Student: A proline sits inside a helix at the heart of this site, on a GAF domain-containing protein from Hyphomicrobiales. The target sequence is: MNVHNHPEPVPPASQMAVLPFLSAIEGLLSADPVDRLRLTIHRIMNREGQEFLQQVCPYLPLTDASKATGGRTFPVNEGIMGAAYESQKIYRTGYHVSDDALQQALEGQQTKAKSWLAMPFLGPDDQVVLILFAECNTLNYFADDDRIGQIVAMAKGFCRLHDYLQDSPFANLRNFPLHKGKPNRDGGGAFGVQEPIDRELPKFNSLTSFNYEAAAA

The starting minibinder, 93 residues long, is: MKEEKLLMLLGLKYIKAFAGFLDDDQFIRFLKNHKKVMKFKMGEYFDEEIEELYEKLIKIAKKSKKNSESEEKKLKKVFKVLKKFKKKYLKSN

Structure prediction before any mutation:
Amino acid sequence: MNVHNHPEPVPPASQMAVLPFLSAIEGLLSADPVDRLRLTIHRIMNREGQEFLQQVCPYLPLTDASKATGGRTFPVNEGIMGAAYESQKIYRTGYHVSDDALQQALEGQQTKAKSWLAMPFLGPDDQVVLILFAECNTLNYFADDDRIGQIVAMAKGFCRLHDYLQDSPFANLRNFPLHKGKPNRDGGGAFGVQEPIDRELPKFNSLTSFNYEAAAA
Amino acid sequence: MKEEKLLMLLGLKYIKAFAGFLDDDQFIRFLKNHKKVMKFKMGEYFDEEIEELYEKLIKIAKKSKKNSESEEKKLKKVFKVLKKFKKKYLKSN
Repeated sequence: MNVHNHPEPVPPASQMAVLPFLSAIEGLLSADPVDRLRLTIHRIMNREGQEFLQQVCPYLPLTDASKATGGRTFPVNEGIMGAAYESQKIYRTGYHVSDDALQQALEGQQTKAKSWLAMPFLGPDDQVVLILFAECNTLNYFADDDRIGQIVAMAKGFCRLHDYLQDSPFANLRNFPLHKGKPNRDGGGAFGVQEPIDRELPKFNSLTSFNYEAAAA
Repeated sequence: MKEEKLLMLLGLKYIKAFAGFLDDDQFIRFLKNHKKVMKFKMGEYFDEEIEELYEKLIKIAKKSKKNSESEEKKLKKVFKVLKKFKKKYLKSN
């Protein structure tokens, strides 16, 4: 976590590509009552044969504190995002009848959050390339399948728009680096309250490797 | 092409796409959120004309909600504003 999780530079093209999408997800979600929603997206990166997740953007909603969170790295096999990565499935907090039922199921975990979502995006070779992460303090927020469906629909639209832009002057700005390597298996899994669901994932069909230094223009 | 210019042009494409996907409340919130993010990333290149763009779009969506306007009427107004801004922006940048 510590040394390998120090913030590292994020390709500007990656941030430019995802920030409008994350802003739209925030708009979609915050139109309904929700307590302390936080969301961001992570890309897969590789260093010395190990894969890591890198937070591409600050947490949204954007605050002075959240501005510093962009670029942080995490083990690829840790928590709900690790579960989504390994399984290639959307993970979300399932339904609980009450706050007490959720707290019992959390078994002493120290968290104010009550709902989590991790949604992987596939690249052309059916490898995970991005993971959308969201959490909030509202019970059963991501247990709502219609809400998940809306997020998936928007994510698929984002992938299609990105694929379309590959044939334009913006191509160098839309590339996400595809990384290969062996997963780090040492992290923890998802909490027991976080469950996989079967749903077609958003997928990029035209996502090419990206030389970080060459694309800075 | 400068990074800030590309960020703005790409932003316009996403605003256009999400105007058709989001309802009026969601779109207003998206615009406010996206404005904050664009201000953060563009810094000094986020000027008064860009500020005015967001104000115009938010007004269109608020008026559409208040008057229960059709989606088609709202989108026509949004697309006109985006097209006009893009032309002016490209001349200046």

How do they meet?

Tutor: The binder's first two helices lie across a largely helical surface around that proline, Pro20. Nothing here is assayed: structures and effects on binding all come from a model. Each trial makes a replacement in the template, the best design so far.

Student: Hypothetically, would R29F, in the binder's second helix, make binding worse or better?

Tutor: Far worse, by prediction. Arg29 rests against the target's Ser30 and Ala31, while the phenylalanine variant has no dependable placement. A rigid, greasy ring may suit this small, partly polar patch poorly.

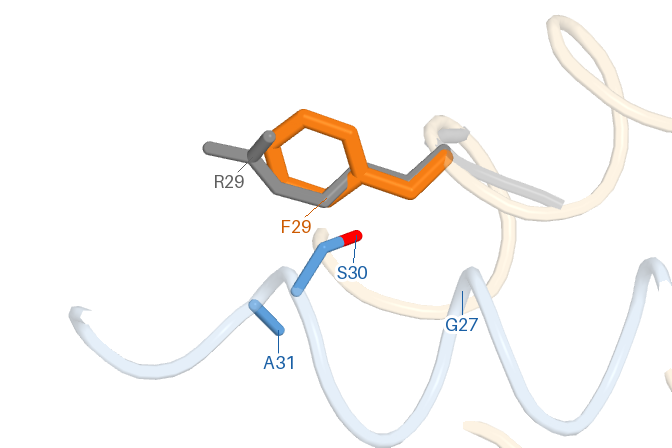
R29F near the target's Gly27, Ser30 and Ala31, with the old side chain gray, the new one orange and target residues blue. The close-ups each come from a single predicted structure, whose polar contacts are dashed; the description keeps to bonds found in a majority of the models.

Student: Does Q26E, in the same helix, improve binding?

Tutor: No, predicted binding falls sharply. Gln26 lies against the target's Leu28; with glutamate, the model cannot settle on an arrangement. The shapes are similar, so the likely cost is a charge beside a hydrophobic residue.

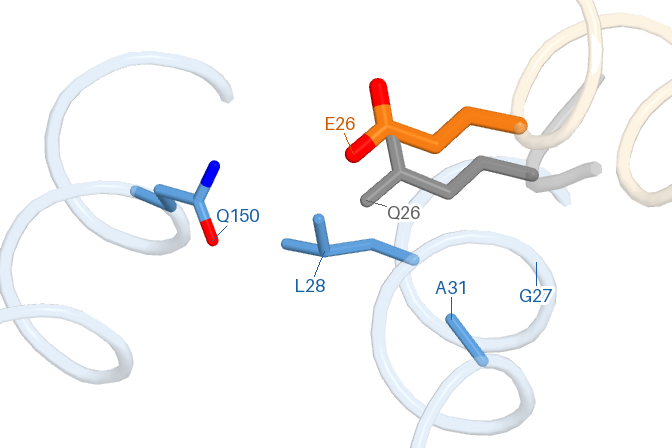
Q26E with the target's Gly27, Leu28, Ala31 and Gln150.

Student: Say whether L6I, in the first helix, raises binding.

Tutor: It doesn't; it lowers it in the model. Leu6 touches the target's Phe170 and Leu173. Isoleucine keeps Phe170 but trades Leu173 for Met16 and Tyr212, and the binder's Asn33 loses the target's Ser23. Branching near the backbone may fit the helix less well, though the contacts give no clear cause.

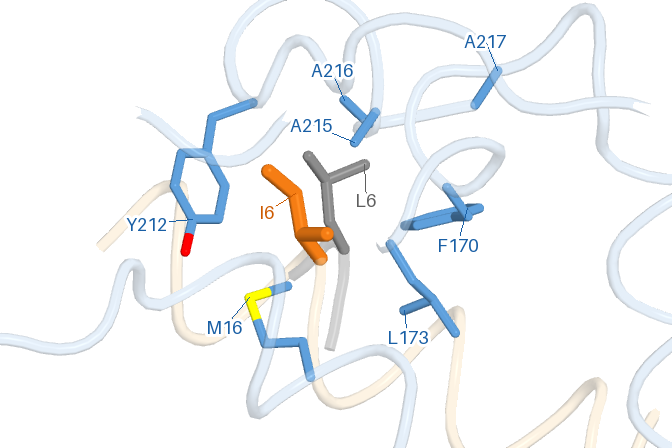
L6I with the target's Met16, Phe170, Leu173 and Tyr212.

Student: Does Y14H, further along that helix, compromise binding relative to the template?

Tutor: Yes, severely, as predicted. Tyr14 nestles among the target's Pro20, Phe158 and Leu161, whereas histidine leaves the binder's position uncertain. Its smaller, more polar ring probably fills this hydrophobic pocket badly.

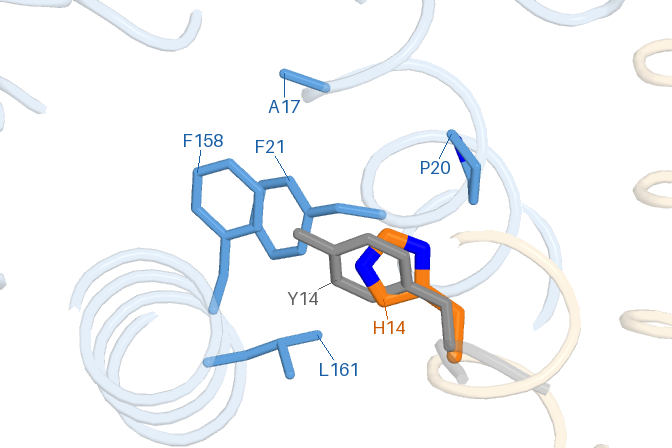
Y14H with the target's Pro20, Phe158 and Leu161.

Student: Would Y14E make the binder worse or better?

Tutor: Much worse, the model says, again with no reliable complex. Glutamate removes the ring and offers a charge to the same nonpolar residues. Both results suggest that the pocket needs a large aromatic surface.

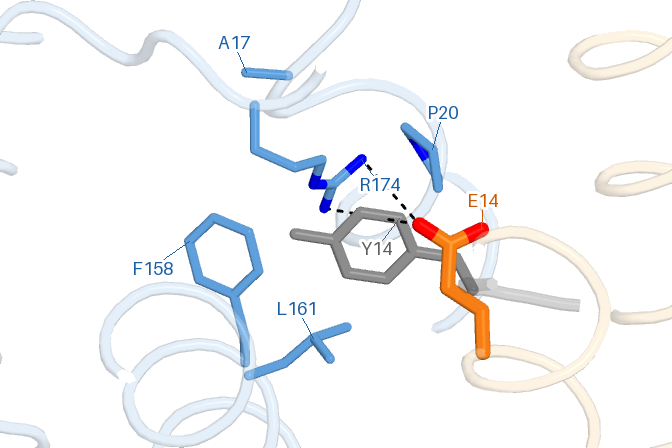
Y14E with the target's Pro20, Phe158, Leu161 and Arg174.

Student: Does K41E, in the second helix, help binding?

Tutor: No, computed binding is far weaker. Lys41 hydrogen-bonds to the target's Gln15 and leans on Leu19; the glutamate variant finds no convincing position. Shorter and oppositely charged, glutamate cannot donate that bond and probably covers the leucine less well.

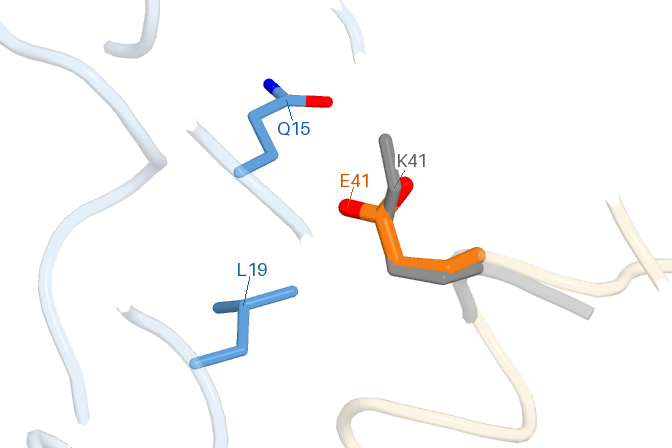
K41E with the target's Gln15 and Leu19.

Student: Tell me whether N33D, midway along that helix, raises binding.

Tutor: It doesn't; the prediction drops steeply. Asn33 touches the target's Ser23 and hydrogen-bonds to its Glu26. Aspartate yields no trustworthy arrangement, plausibly because it swaps a hydrogen-bond donor for a negative charge that Glu26 repels.

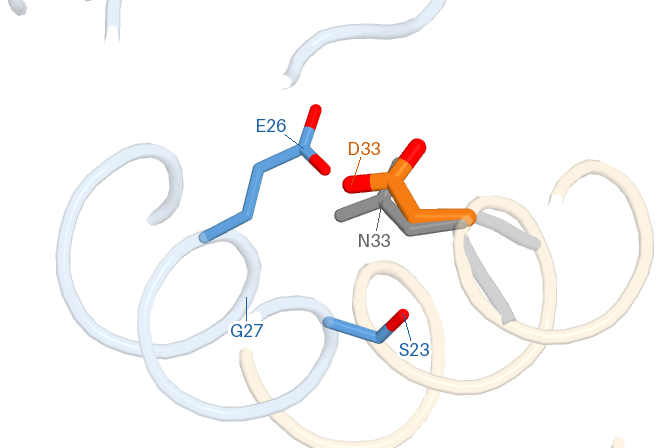
N33D with the target's Ser23, Glu26 and Gly27.

Student: Does L22F, in the loop between those helices, compromise binding?

Tutor: Yes, heavily, in the model. Leu22 sits on the target's Met154, but phenylalanine meets Pro20 and Ala24 instead, and the binder shifts. Its Tyr14 exchanges Phe158 for Ala17, its Glu3 leaves Pro12 and Met16, and its Met38 reaches Met16. The ring seems too bulky for the original fit.

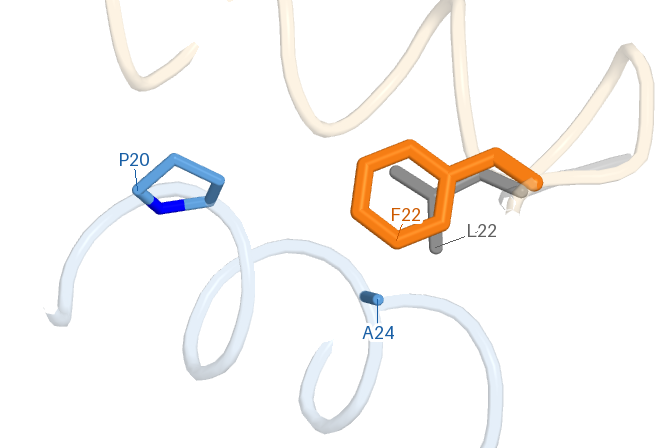
L22F with the target's Pro20 and Ala24.

Student: Hypothetically, is binding worse or better with R29N?

Tutor: Better, by prediction, so this becomes the template. Arginine's contacts with the target's Ser30 and Ala31 give way to asparagine's with Gly27, although the binder's Leu6 loses Phe170. Glycine allows a close approach, which may suit a compact polar side chain better than arginine or phenylalanine.

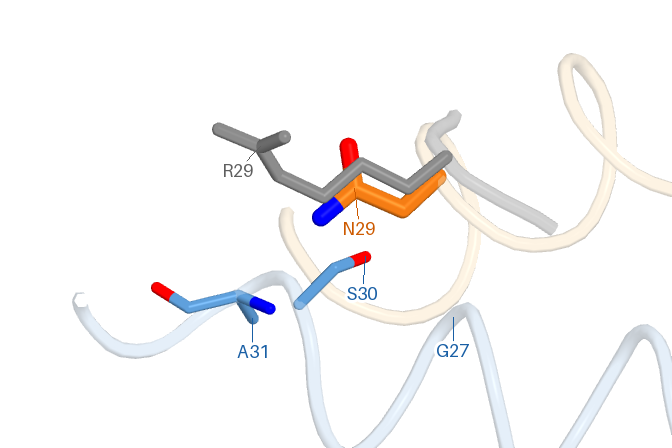
R29N with the target's Gly27, Ser30 and Ala31.

Student: Does F30I, next door, improve binding?

Tutor: No, it is expected to bind far worse. Phe30 covers the target's Ser23 and Ala24, and with isoleucine the placement becomes unreliable. Such small residues leave room that a broad ring presumably fills better than a short, branched chain.

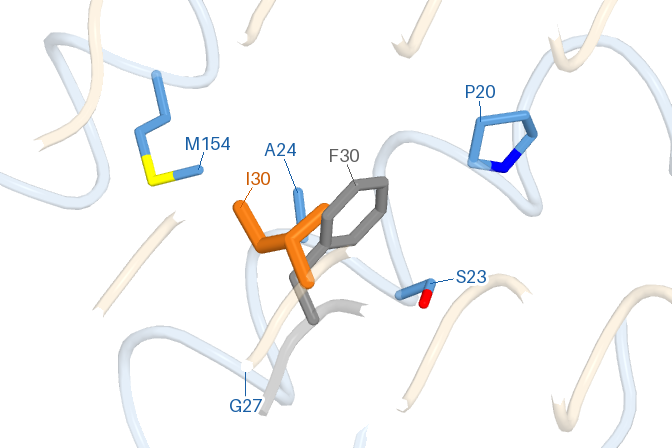
F30I with the target's Pro20, Ser23, Ala24 and Gly27.

Student: Say whether F40W, late in the second helix, raises binding.

Tutor: It does in the model, and it joins R29N in the template. Tryptophan keeps phenylalanine's contacts with the target's Leu62 and Lys67 and adds Pro58, so the wider ring appears to cover this loop more fully. The binder's Lys36 also meets Leu62 and hydrogen-bonds to its backbone, while Asn29 gains a hydrogen bond to the target's Ser30.

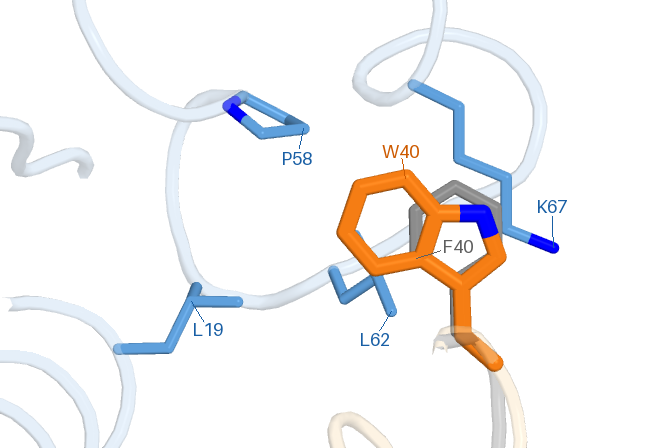
F40W with the target's Pro58, Leu62 and Lys67.

Student: Does W40Q compromise binding relative to that template?

Tutor: Yes, the predicted loss is large. Glutamine gives up the target's Pro58 and Leu62 and only grazes Lys67. The binder moves: its Glu3 leaves Met16, its Tyr14 trades Phe158 for Ala17 and His162, and its Lys13 leaves Phe170 for a salt bridge with Asp167. The ring apparently helps hold the whole interface in register.

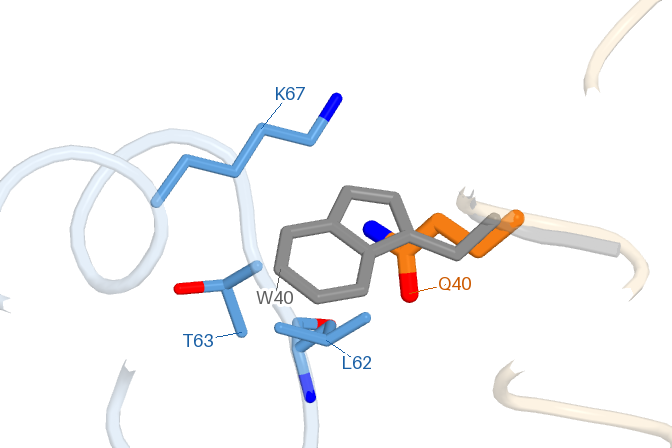
W40Q with the target's Leu62, Thr63 and Lys67.

Student: Would K13V, in the first helix, make binding worse or better?

Tutor: Neither, as computed, so the template stands. Lys13 lies on the target's Phe170, and valine touches Leu161 instead. One nonpolar contact may simply stand in for another.

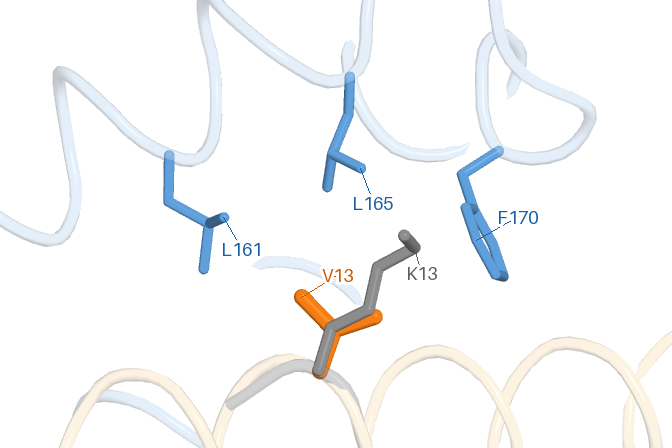
K13V with the target's Leu161, Leu165 and Phe170.

Student: Does K13R strengthen binding?

Tutor: No, predicted binding stays about the same, and lysine remains. Arginine keeps the charge and the contact with the target's Phe170, adding Leu165 to no evident benefit.

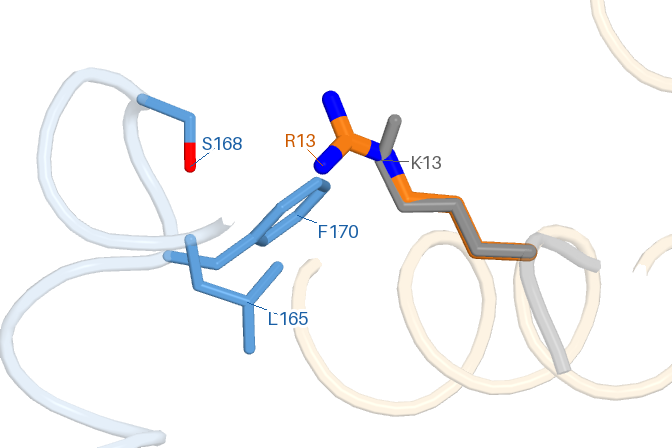
K13R with the target's Leu165, Ser168 and Phe170.

Student: Tell me whether K16E, also in the first helix, raises binding.

Tutor: It doesn't; modelled binding is essentially flat, and the template is unchanged. Neither side chain touches the target consistently, which probably explains why reversing the charge matters so little. Elsewhere, the binder's Val37 picks up the target's Leu62.

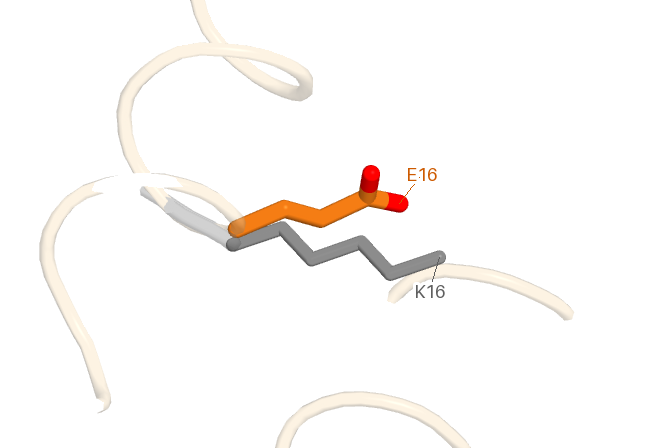
K16E, with no target residue near enough to draw.

Student: Does K13E compromise binding?

Tutor: No, it roughly matches the template in the prediction, and is not adopted. Glutamate loses the target's Phe170 and merely brushes Leu161 and Leu165. With positive, negative and nonpolar residues faring alike, this position seems to contribute little.

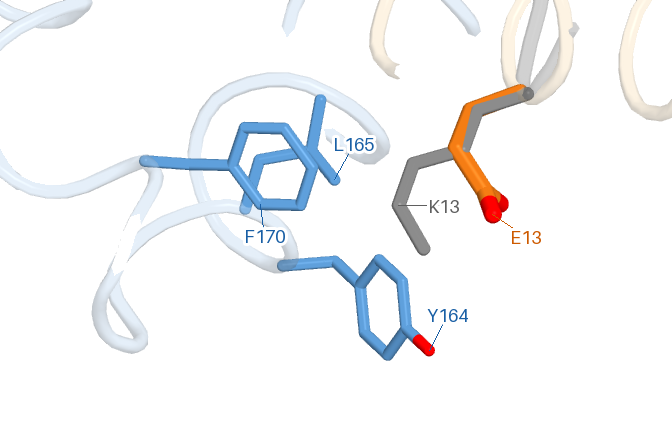
K13E with the target's Tyr164, Leu165 and Phe170.

Student: Hypothetically, would N33S make binding worse or better?

Tutor: Better, the model predicts, and it enters the template. Asn33 by now engages only the target's Glu26. Serine touches and hydrogen-bonds to both Glu26 and Ser23. Its small hydroxyl probably fits between them while remaining a donor, which aspartate is not.

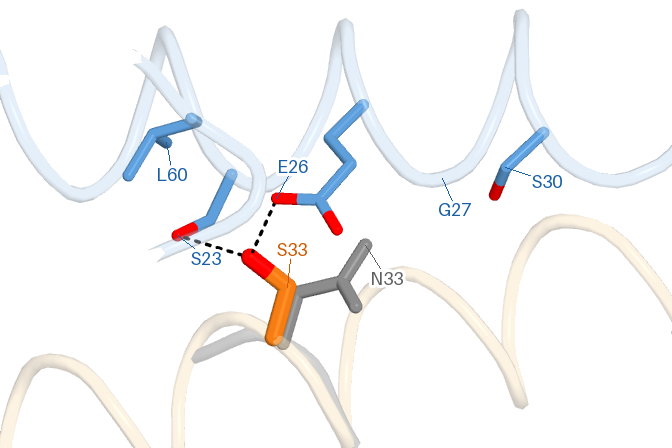
N33S with the target's Ser23, Glu26, Gly27 and Ser30.

Student: Which design is best overall?

Tutor: The one carrying R29N, F40W and N33S. It has a confidently modelled interface and is predicted to bind far better than the start. Its sequence is: MKEEKLLMLLGLKYIKAFAGFLDDDQFINFLKSHKKVMKWKMGEYFDEEIEELYEKLIKIAKKSKKNSESEEKKLKKVFKVLKKFKKKYLKSN

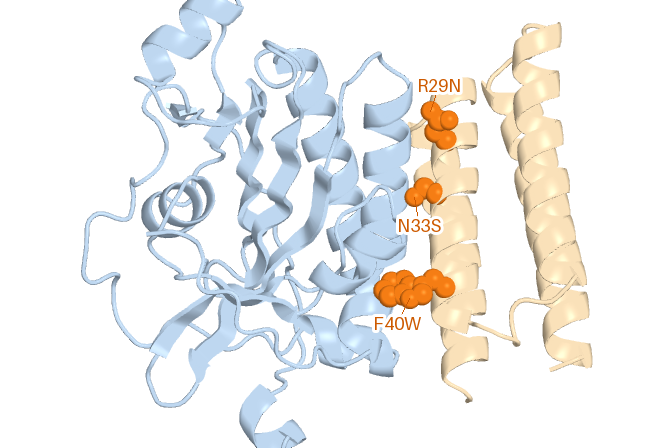
The final complex, with the target pale blue, the binder pale orange and side chains that differ from the start as orange spheres.

Student: What does this target want from a binder?

Tutor: The predictions favor aromatic rings on its nonpolar patches: the binder's Tyr14 against Pro20, Phe158 and Leu161, Phe30 over Ser23 and Ala24, and Trp40 across Pro58, Leu62 and Lys67. The binder's Phe18 and Phe21 also meet the target's Met154, though no trial tests them. Leucine is preferred to isoleucine at binder position 6 and to phenylalanine at 22.

Along the target's polar stretch, they favor small, neutral hydrogen-bonding residues: the binder's Asn29 by Gly27 and Ser30, and Ser33 by Ser23 and Glu26. The binder's Gln26 is worth keeping beside Leu28, as is Lys41 beside Gln15 and Leu19, while its positions 13 and 16 look tolerant.

They argue against acidic residues at binder positions 14, 26, 33 and 41, against phenylalanine at 22 or 29, and against giving up the large rings at 14, 30 and 40.